# Designing a nanobody against a CdiI C-terminal domain-containing protein

Target, a CdiI C-terminal domain-containing protein from Actinomycetes: MDLIFWTVADYSRSWERALRELEASDNSTSCLISSITDPETANFIFCWPIYREGESVHVQNSIIFLDGLEEEFNPQEPWRYVEARSLVDEDGNQISEWSTTVSEVRRFRESIGGQ

Starting nanobody, numbered sequentially along the chain: QVQLQESGGGLVMTGGSLRLSCAVSGRNLYLQGAAWFRQAPGKEREFVSGMRVRGGSTYSADSVKDRFTISRDKTKNTVYLQMNSLKPEDTAVYYCAAIVRVPGSEGQFEEFSMYWGQGTQVTVSS

A model of the two together, with the target as the first chain:
């Protein structure tokens, strides 16, 4: 986690918003920015894509390539840059995934949002 | 443990082509993304082209997007930069960077790590 561009409070606010996005529908996608530097000079940021399928929630590790974006990067809505969920890449390599539930995600969001 | 080795640089005439290679070596790692950067004398390092392994998406800087193509060999864990229609302003040291997923000892969250090669010189003459 890089703390030069964003403070801990900035990450917490971003995460609360991203986790709330998962409540928009039973089949939604969001993303937690795990490390960000100044988007005007950075080439990458690190994130955790979050995929909701009913009561199940799947979390992966990824990056967002900033130099490939047609529009200016919007850190307020990072889920717009997340690709569809896949368990394998195009080489057949497993994509690591951690699974949890909507209830557990809601408890976590309330723990950071209630500060 | 993870090492990146660039090759394929050299001297080429204006309008010529080169293919740079970046071999990614190491155990228990999965390539997640790669990029090429370059640095000309007296200038800051700049992004050239990048790729994601997932989804196979690629992107190149506007100055090279019609001439340079990033790609990889799925079987050799090697990343390439195909450089066509080379110009004198493409003269630089070219660096490969790779983002890899390394299994975490704790198991809850795997961590991404970024590694850099030592660079390969490309010189484009008139």

Every structure and outcome here is a computed prediction, not a measurement.

## Design 1

Q: What does Arg54Tyr do in the binder's CDR2?

A: The modelled interface deteriorates, and no reliable pose emerges. Arg54 hydrogen-bonds to the target's Tyr51, Gln60 and Ala84 backbone and rests against its Ile95. A rigid, neutral ring probably cannot replace arginine's long reach and hydrogen-bond donors.

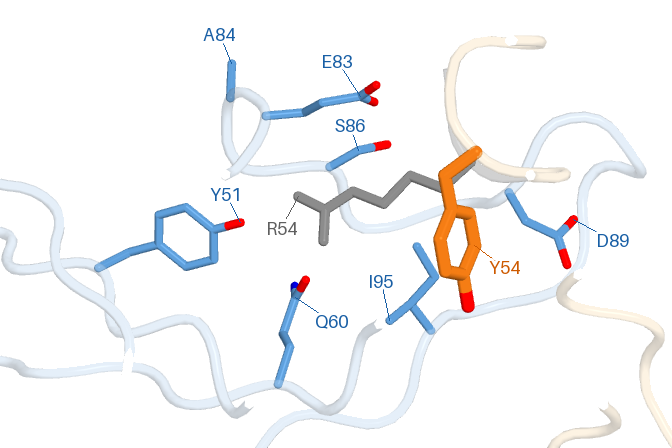
Arg54Tyr near Tyr51, Gln60 and Ala84, with the old side chain gray, the new orange and target residues blue. These views use one predicted model apiece and draw its polar contacts as dashes; a bond that most other predictions lack is treated as absent in the text.

## Design 2

Q: What about Arg52Gln + Met114Leu, in CDR2 and CDR3?

A: The modelled interface improves, making this the parent for subsequent swaps. Gln52 gives up a salt bridge to target Glu83 but still lies against target Phe65, which framework Phe47 now also reaches. Leu114 keeps methionine's contact with target Phe44. Better hydrophobic packing may compensate for the bridge, though neither swap is isolated.

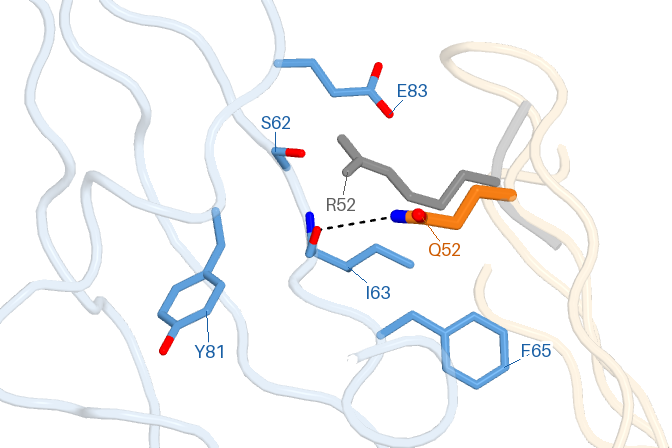
Arg52Gln beside target Phe65 and Glu83.

## Design 3

Q: How does Phe109Leu fare in CDR3?

A: The modelled interface deteriorates. Leucine still meets the target's Trp48 and Trp98, but binder Leu114 loses target Phe44. A broad aromatic ring plausibly suits these tryptophans better.

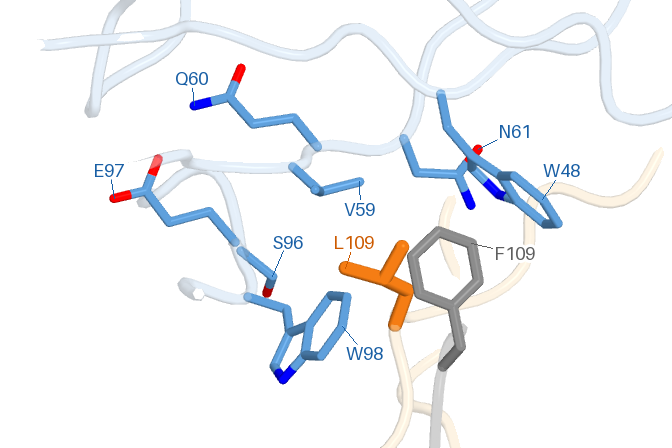
Phe109Leu beside target Trp48 and Trp98.

## Design 4

Q: What follows from Val53Pro + Ser57Asn in CDR2?

A: The modelled interface deteriorates sharply, leaving placement uncertain. Val53 lies against target Asp89, while Ser57 has no consistent partner. Proline might distort the loop beside binder Arg54, but either swap could be responsible.

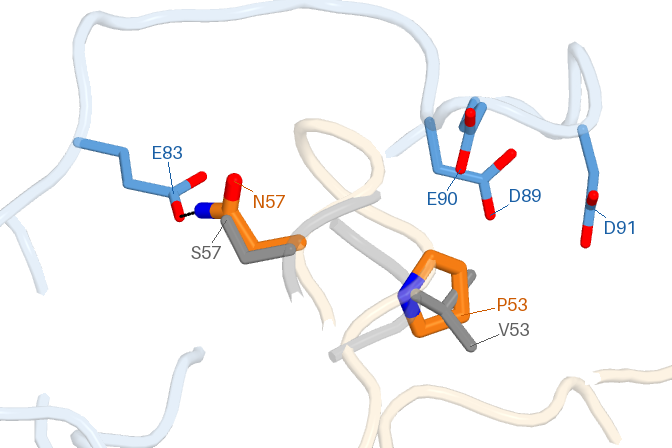
Val53Pro + Ser57Asn near target Glu83 and Asp89.

## Design 5

Q: And Arg54Tyr + Ile99Ser + Phe112His, across CDR2 and CDR3?

A: A large deterioration follows, with no dependable model of the interface. In the parent, Ile99 contacts target Phe44 and Ile63, and Phe112 covers target Phe46, Asn61, Ser62 and Ile63. Polar replacements probably suit this largely hydrophobic patch poorly, compounding the loss of Arg54.

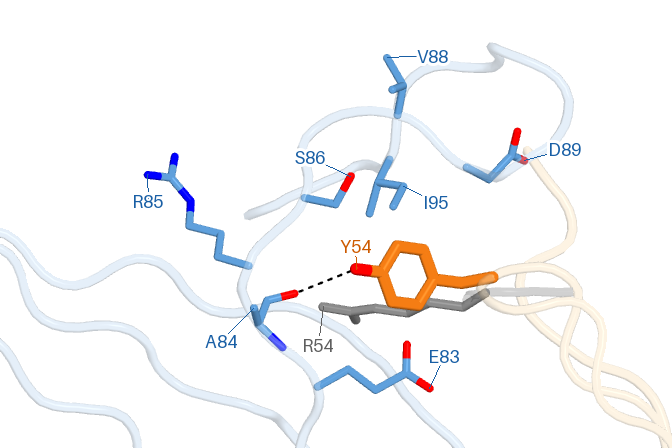
Arg54Tyr near target Glu83, Ala84 and Ile95.

## Design 6

Q: What happens with Tyr30Ser in CDR1 + Gly50Leu + Arg54Met in CDR2?

A: The modelled interface deteriorates badly, and the pose is unresolved. Tyr30 rests on target Asn93, and Gly50 grazes target Phe65, where leucine might crowd. Methionine cannot supply Arg54's side-chain hydrogen bonds. Their separate effects are unknown.

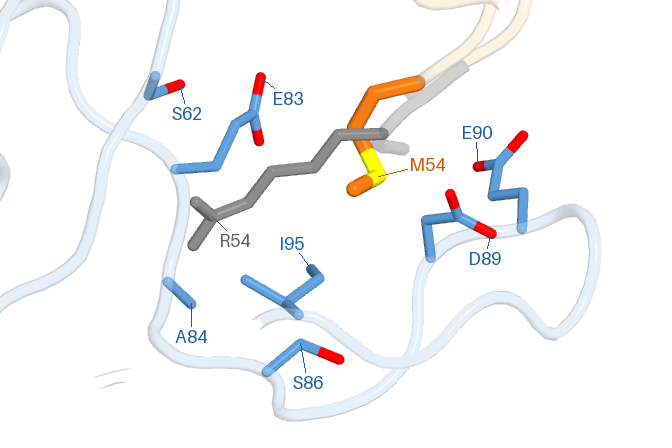
Arg54Met near target Ala84, Asp89 and Ile95.

## Design 7

Q: How does Met51Tyr + Arg54Tyr + Glu110Ser, spanning CDR2 and CDR3, compare?

A: Deterioration is severe, and the modelled interface cannot be trusted. Met51 only brushes target Phe65, while Glu110 hydrogen-bonds to target Ser96 and, through its backbone, Asn61. Arg54Tyr is already unfavorable alone, and the other swaps apparently add to the cost.

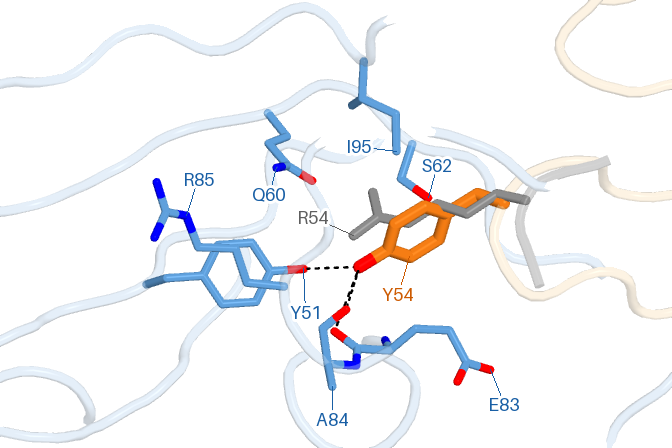
Arg54Tyr near target Tyr51, Gln60 and Ala84.

## Design 8

Q: What comes of Gly56Val in CDR2 + Arg101Lys + Phe112Pro in CDR3?

A: The modelled interface deteriorates greatly, with no convincing pose. Gly56 and Arg101 have only marginal contact with the target in the parent. Phe112Pro is the likeliest cause, since it removes a well-packed ring and constrains the backbone.

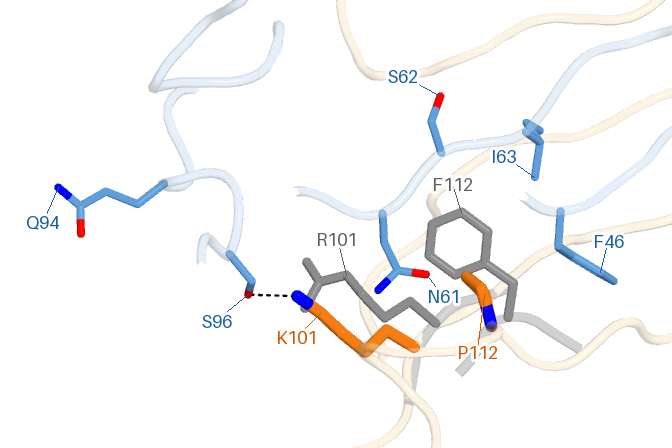
Phe112Pro + Arg101Lys near target Phe46, Ile63 and Gln94.

## Design 9

Q: What is the effect of Phe109Val + Phe112Met in CDR3?

A: Again the modelled interface deteriorates steeply and placement is uncertain. The original rings lie against the target's tryptophans and its Phe46–Ile63 patch, respectively. Both replacements are hydrophobic, suggesting that size and shape matter too.

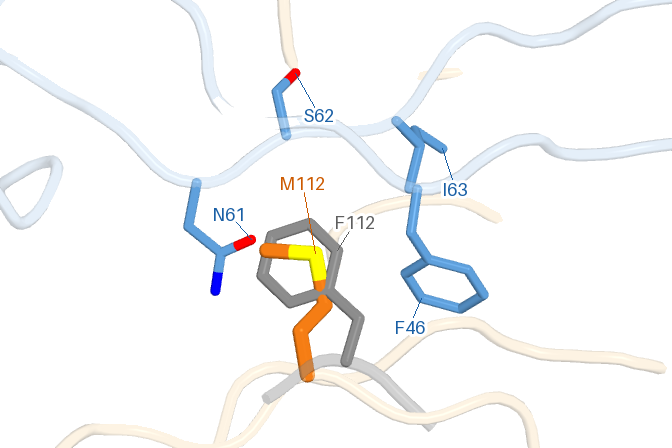
Phe112Met near target Phe46 and Ile63.

## Design 10

Q: Where does Arg54Tyr + Phe112Gly lead?

A: To a marked deterioration of the modelled interface, without a credible pose. Beyond the loss of Arg54's hydrogen bonds, glycine offers no side chain to cover target Phe46 and Ile63, which probably explains the larger drop than in design 1.

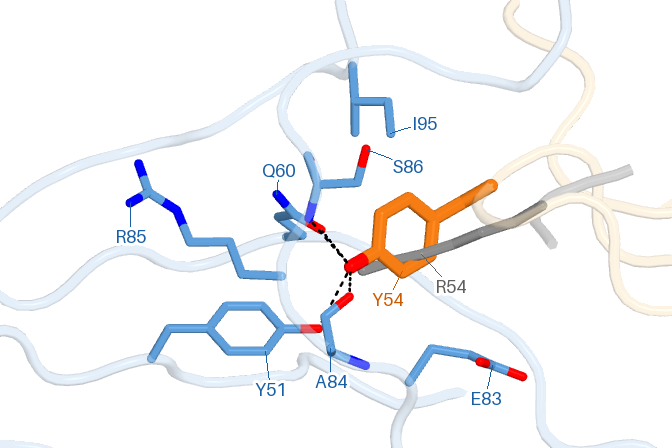
Arg54Tyr near target Tyr51, Gln60 and Ile95.

## Design 11

Q: What does Gly56Arg do in CDR2?

A: The modelled interface improves, and this becomes the parent. Glycine only grazes target Glu90, whereas arginine lies along it and hydrogen-bonds to its backbone. Binder Gly55 and Lys74 gain hydrogen bonds to target Glu90 and Asp91, respectively. A long, positive side chain seems well matched to this acidic loop.

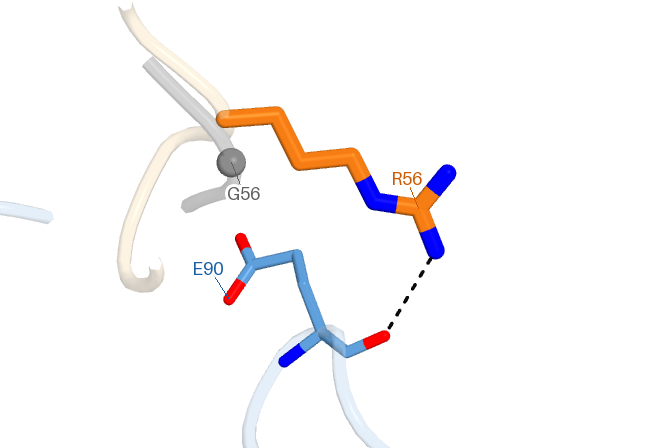
Gly56Arg beside target Glu90.

## Design 12

Q: How about Tyr30Ile + Ser57Arg + Glu110Arg, one in each CDR?

A: The modelled interface improves, so all three carry forward. Ile30 retains contact with target Asn93, and Arg57 forms a salt bridge with target Glu83, where serine had no partner. Arg110 drops glutamate's hydrogen bonds and only skims target Asn61 here. The bridge and added positive charge may suit this acidic target, but credit cannot be divided.

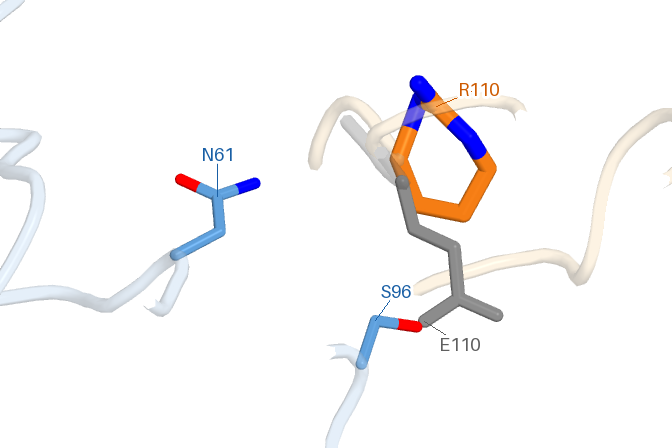
Glu110Arg near target Asn61 and Ser96.

## Design 13

Q: What results from Ile30Met in CDR1 + Tyr59Leu in CDR2?

A: The modelled interface deteriorates substantially. Met30 still meets target Asn93. Leu59 keeps target Asp67 and Gly68 but loses tyrosine's contact with Phe65, and binder Arg56 loses its hydrogen bond. The missing ring may matter most, though it is not tested alone.

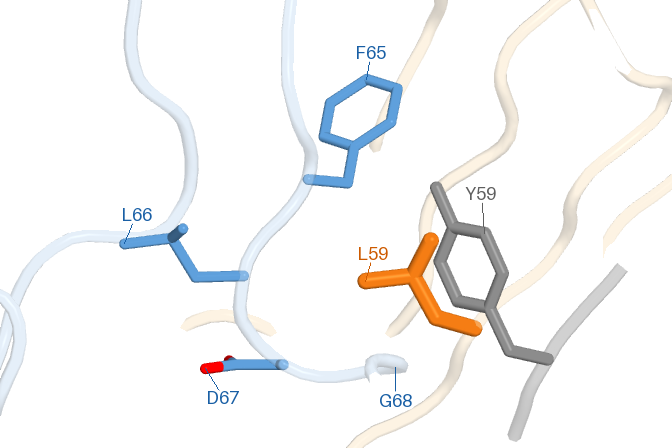
Tyr59Leu near target Phe65, Asp67 and Gly68.

## Design 14

Q: And Arg54Phe + Arg56Gly in CDR2?

A: The modelled interface deteriorates heavily, with no trustworthy pose. In this parent, Arg54 forms a salt bridge with target Glu90 and bonds to the Ala84 backbone, while Arg56 holds the Glu90 backbone. Removing both charges likely releases the acidic loop.

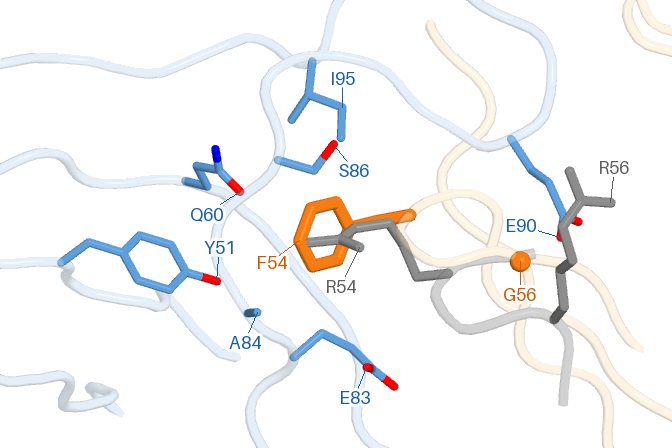
Arg54Phe + Arg56Gly near target Ala84 and Glu90.

## Design 15

Q: What does Gln32Arg do in CDR1?

A: The modelled interface is essentially unchanged, and the parent stays. Gln32 touches target Ile63; arginine instead hydrogen-bonds to target Ser62, meets Phe65 and pairs with Glu83. However, binder Arg57 loses its own Glu83 bridge and binder Phe112 loses some packing, so gains and losses appear to cancel.

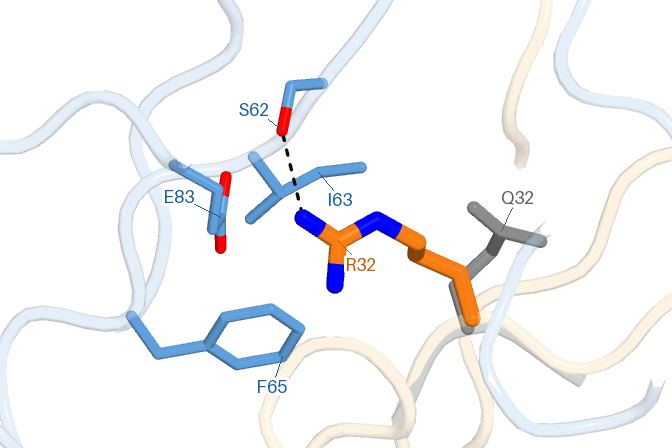
Gln32Arg near target Ser62, Phe65 and Glu83.

## Design 16

Q: How does Gln32Ile in CDR1 + Arg101Ser in CDR3 fare?

A: The modelled interface deteriorates. Ile32 keeps the contact with target Ile63, while Ser101 loses arginine's hydrogen bond to the target's Gln94 backbone. Packing around target Phe65 increases, so the contacts do not clearly explain the result.

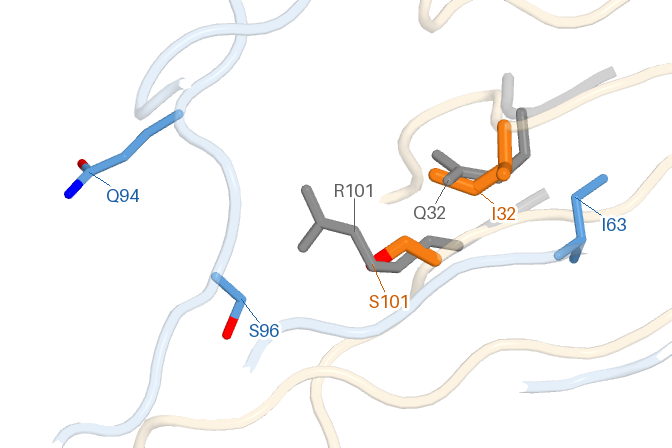
Gln32Ile + Arg101Ser near target Ile63 and Gln94.

## Design 17

Q: What about Gly33Ala in CDR1 + Arg101Ser in CDR3?

A: The modelled interface improves, giving a new parent. Ala33 packs against target Phe65, which glycine only brushed, and binder Ala35 and Phe47 regain that ring. Ser101 again loses the Gln94 bond. Since design 16 shares Arg101Ser and similar surrounding shifts, the difference probably lies in adding alanine's methyl group, keeping Gln32, or both.

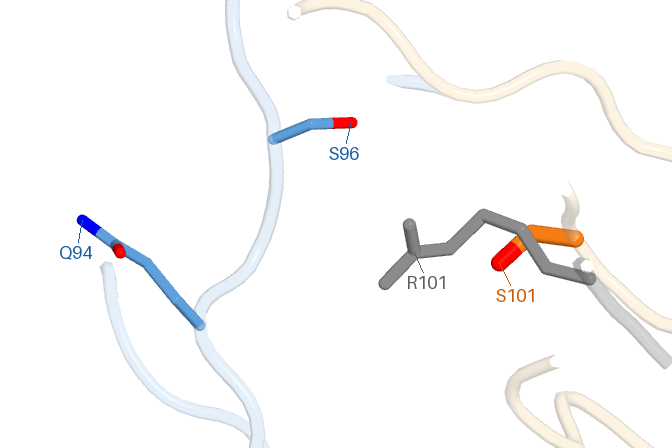
Arg101Ser near target Gln94 and Ser96.

## Design 18

Q: What follows from Phe112Thr in CDR3?

A: A large deterioration of the modelled interface. Phenylalanine covers target Phe46, Asn61, Ser62 and Ile63, whereas threonine scarcely reaches Phe46 and Asn61. Contacts from binder Ala35, Gln52 and Phe109 also disappear, suggesting that the ring helps seat the wider interface.

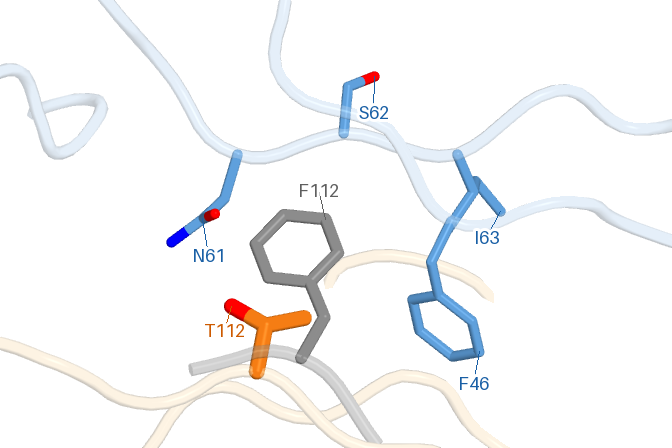
Phe112Thr near target Phe46, Asn61 and Ile63.

## What this target wants

Design 17 is the best overall, with a confidently modelled interface that improves greatly on the start. It carries Tyr30Ile + Gly33Ala + Arg52Gln + Gly56Arg + Ser57Arg + Arg101Ser + Glu110Arg + Met114Leu.

Final sequence: QVQLQESGGGLVMTGGSLRLSCAVSGRNLILQAAAWFRQAPGKEREFVSGMQVRGRRTYSADSVKDRFTISRDKTKNTVYLQMNSLKPEDTAVYYCAAIVSVPGSEGQFREFSLYWGQGTQVTVSS

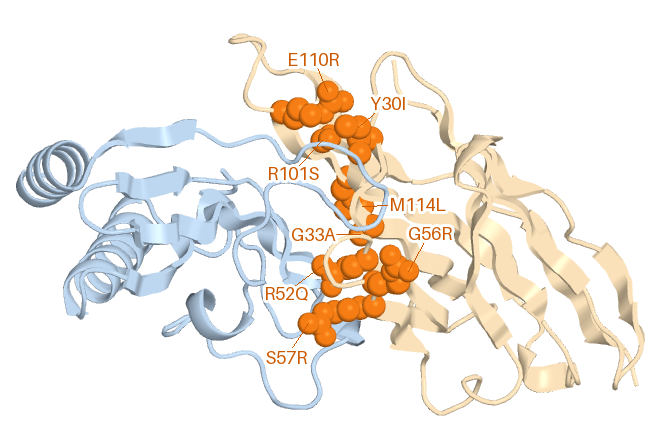
The final complex, with the target pale blue, the binder pale orange and side chains that differ from the start as orange spheres.

The predictions favor arginines in CDR2, facing the target's acidic loops. Single swaps support Arg54, which reaches target Gln60 and Ala84, and Arg56, which holds target Glu90. Arg57 pairs with target Glu83, although its evidence comes from a combination.

They also favor aromatic rings in CDR3: Phe112 against target Phe46 and Ile63, and Phe109 against target Trp98. Hydrophobic Ile99 and Leu114 cover target Phe44, while small Ala33 and Ala35 join aromatic Phe47 and Tyr59 around target Phe65. These supporting positions are not tested individually.

The predictions argue against replacing Arg54 with a neutral residue or giving up the rings at binder positions 109 and 112, and more tentatively against Leu59 or Pro53. A second arginine reaching for target Glu83 from position 32 brings no predicted gain.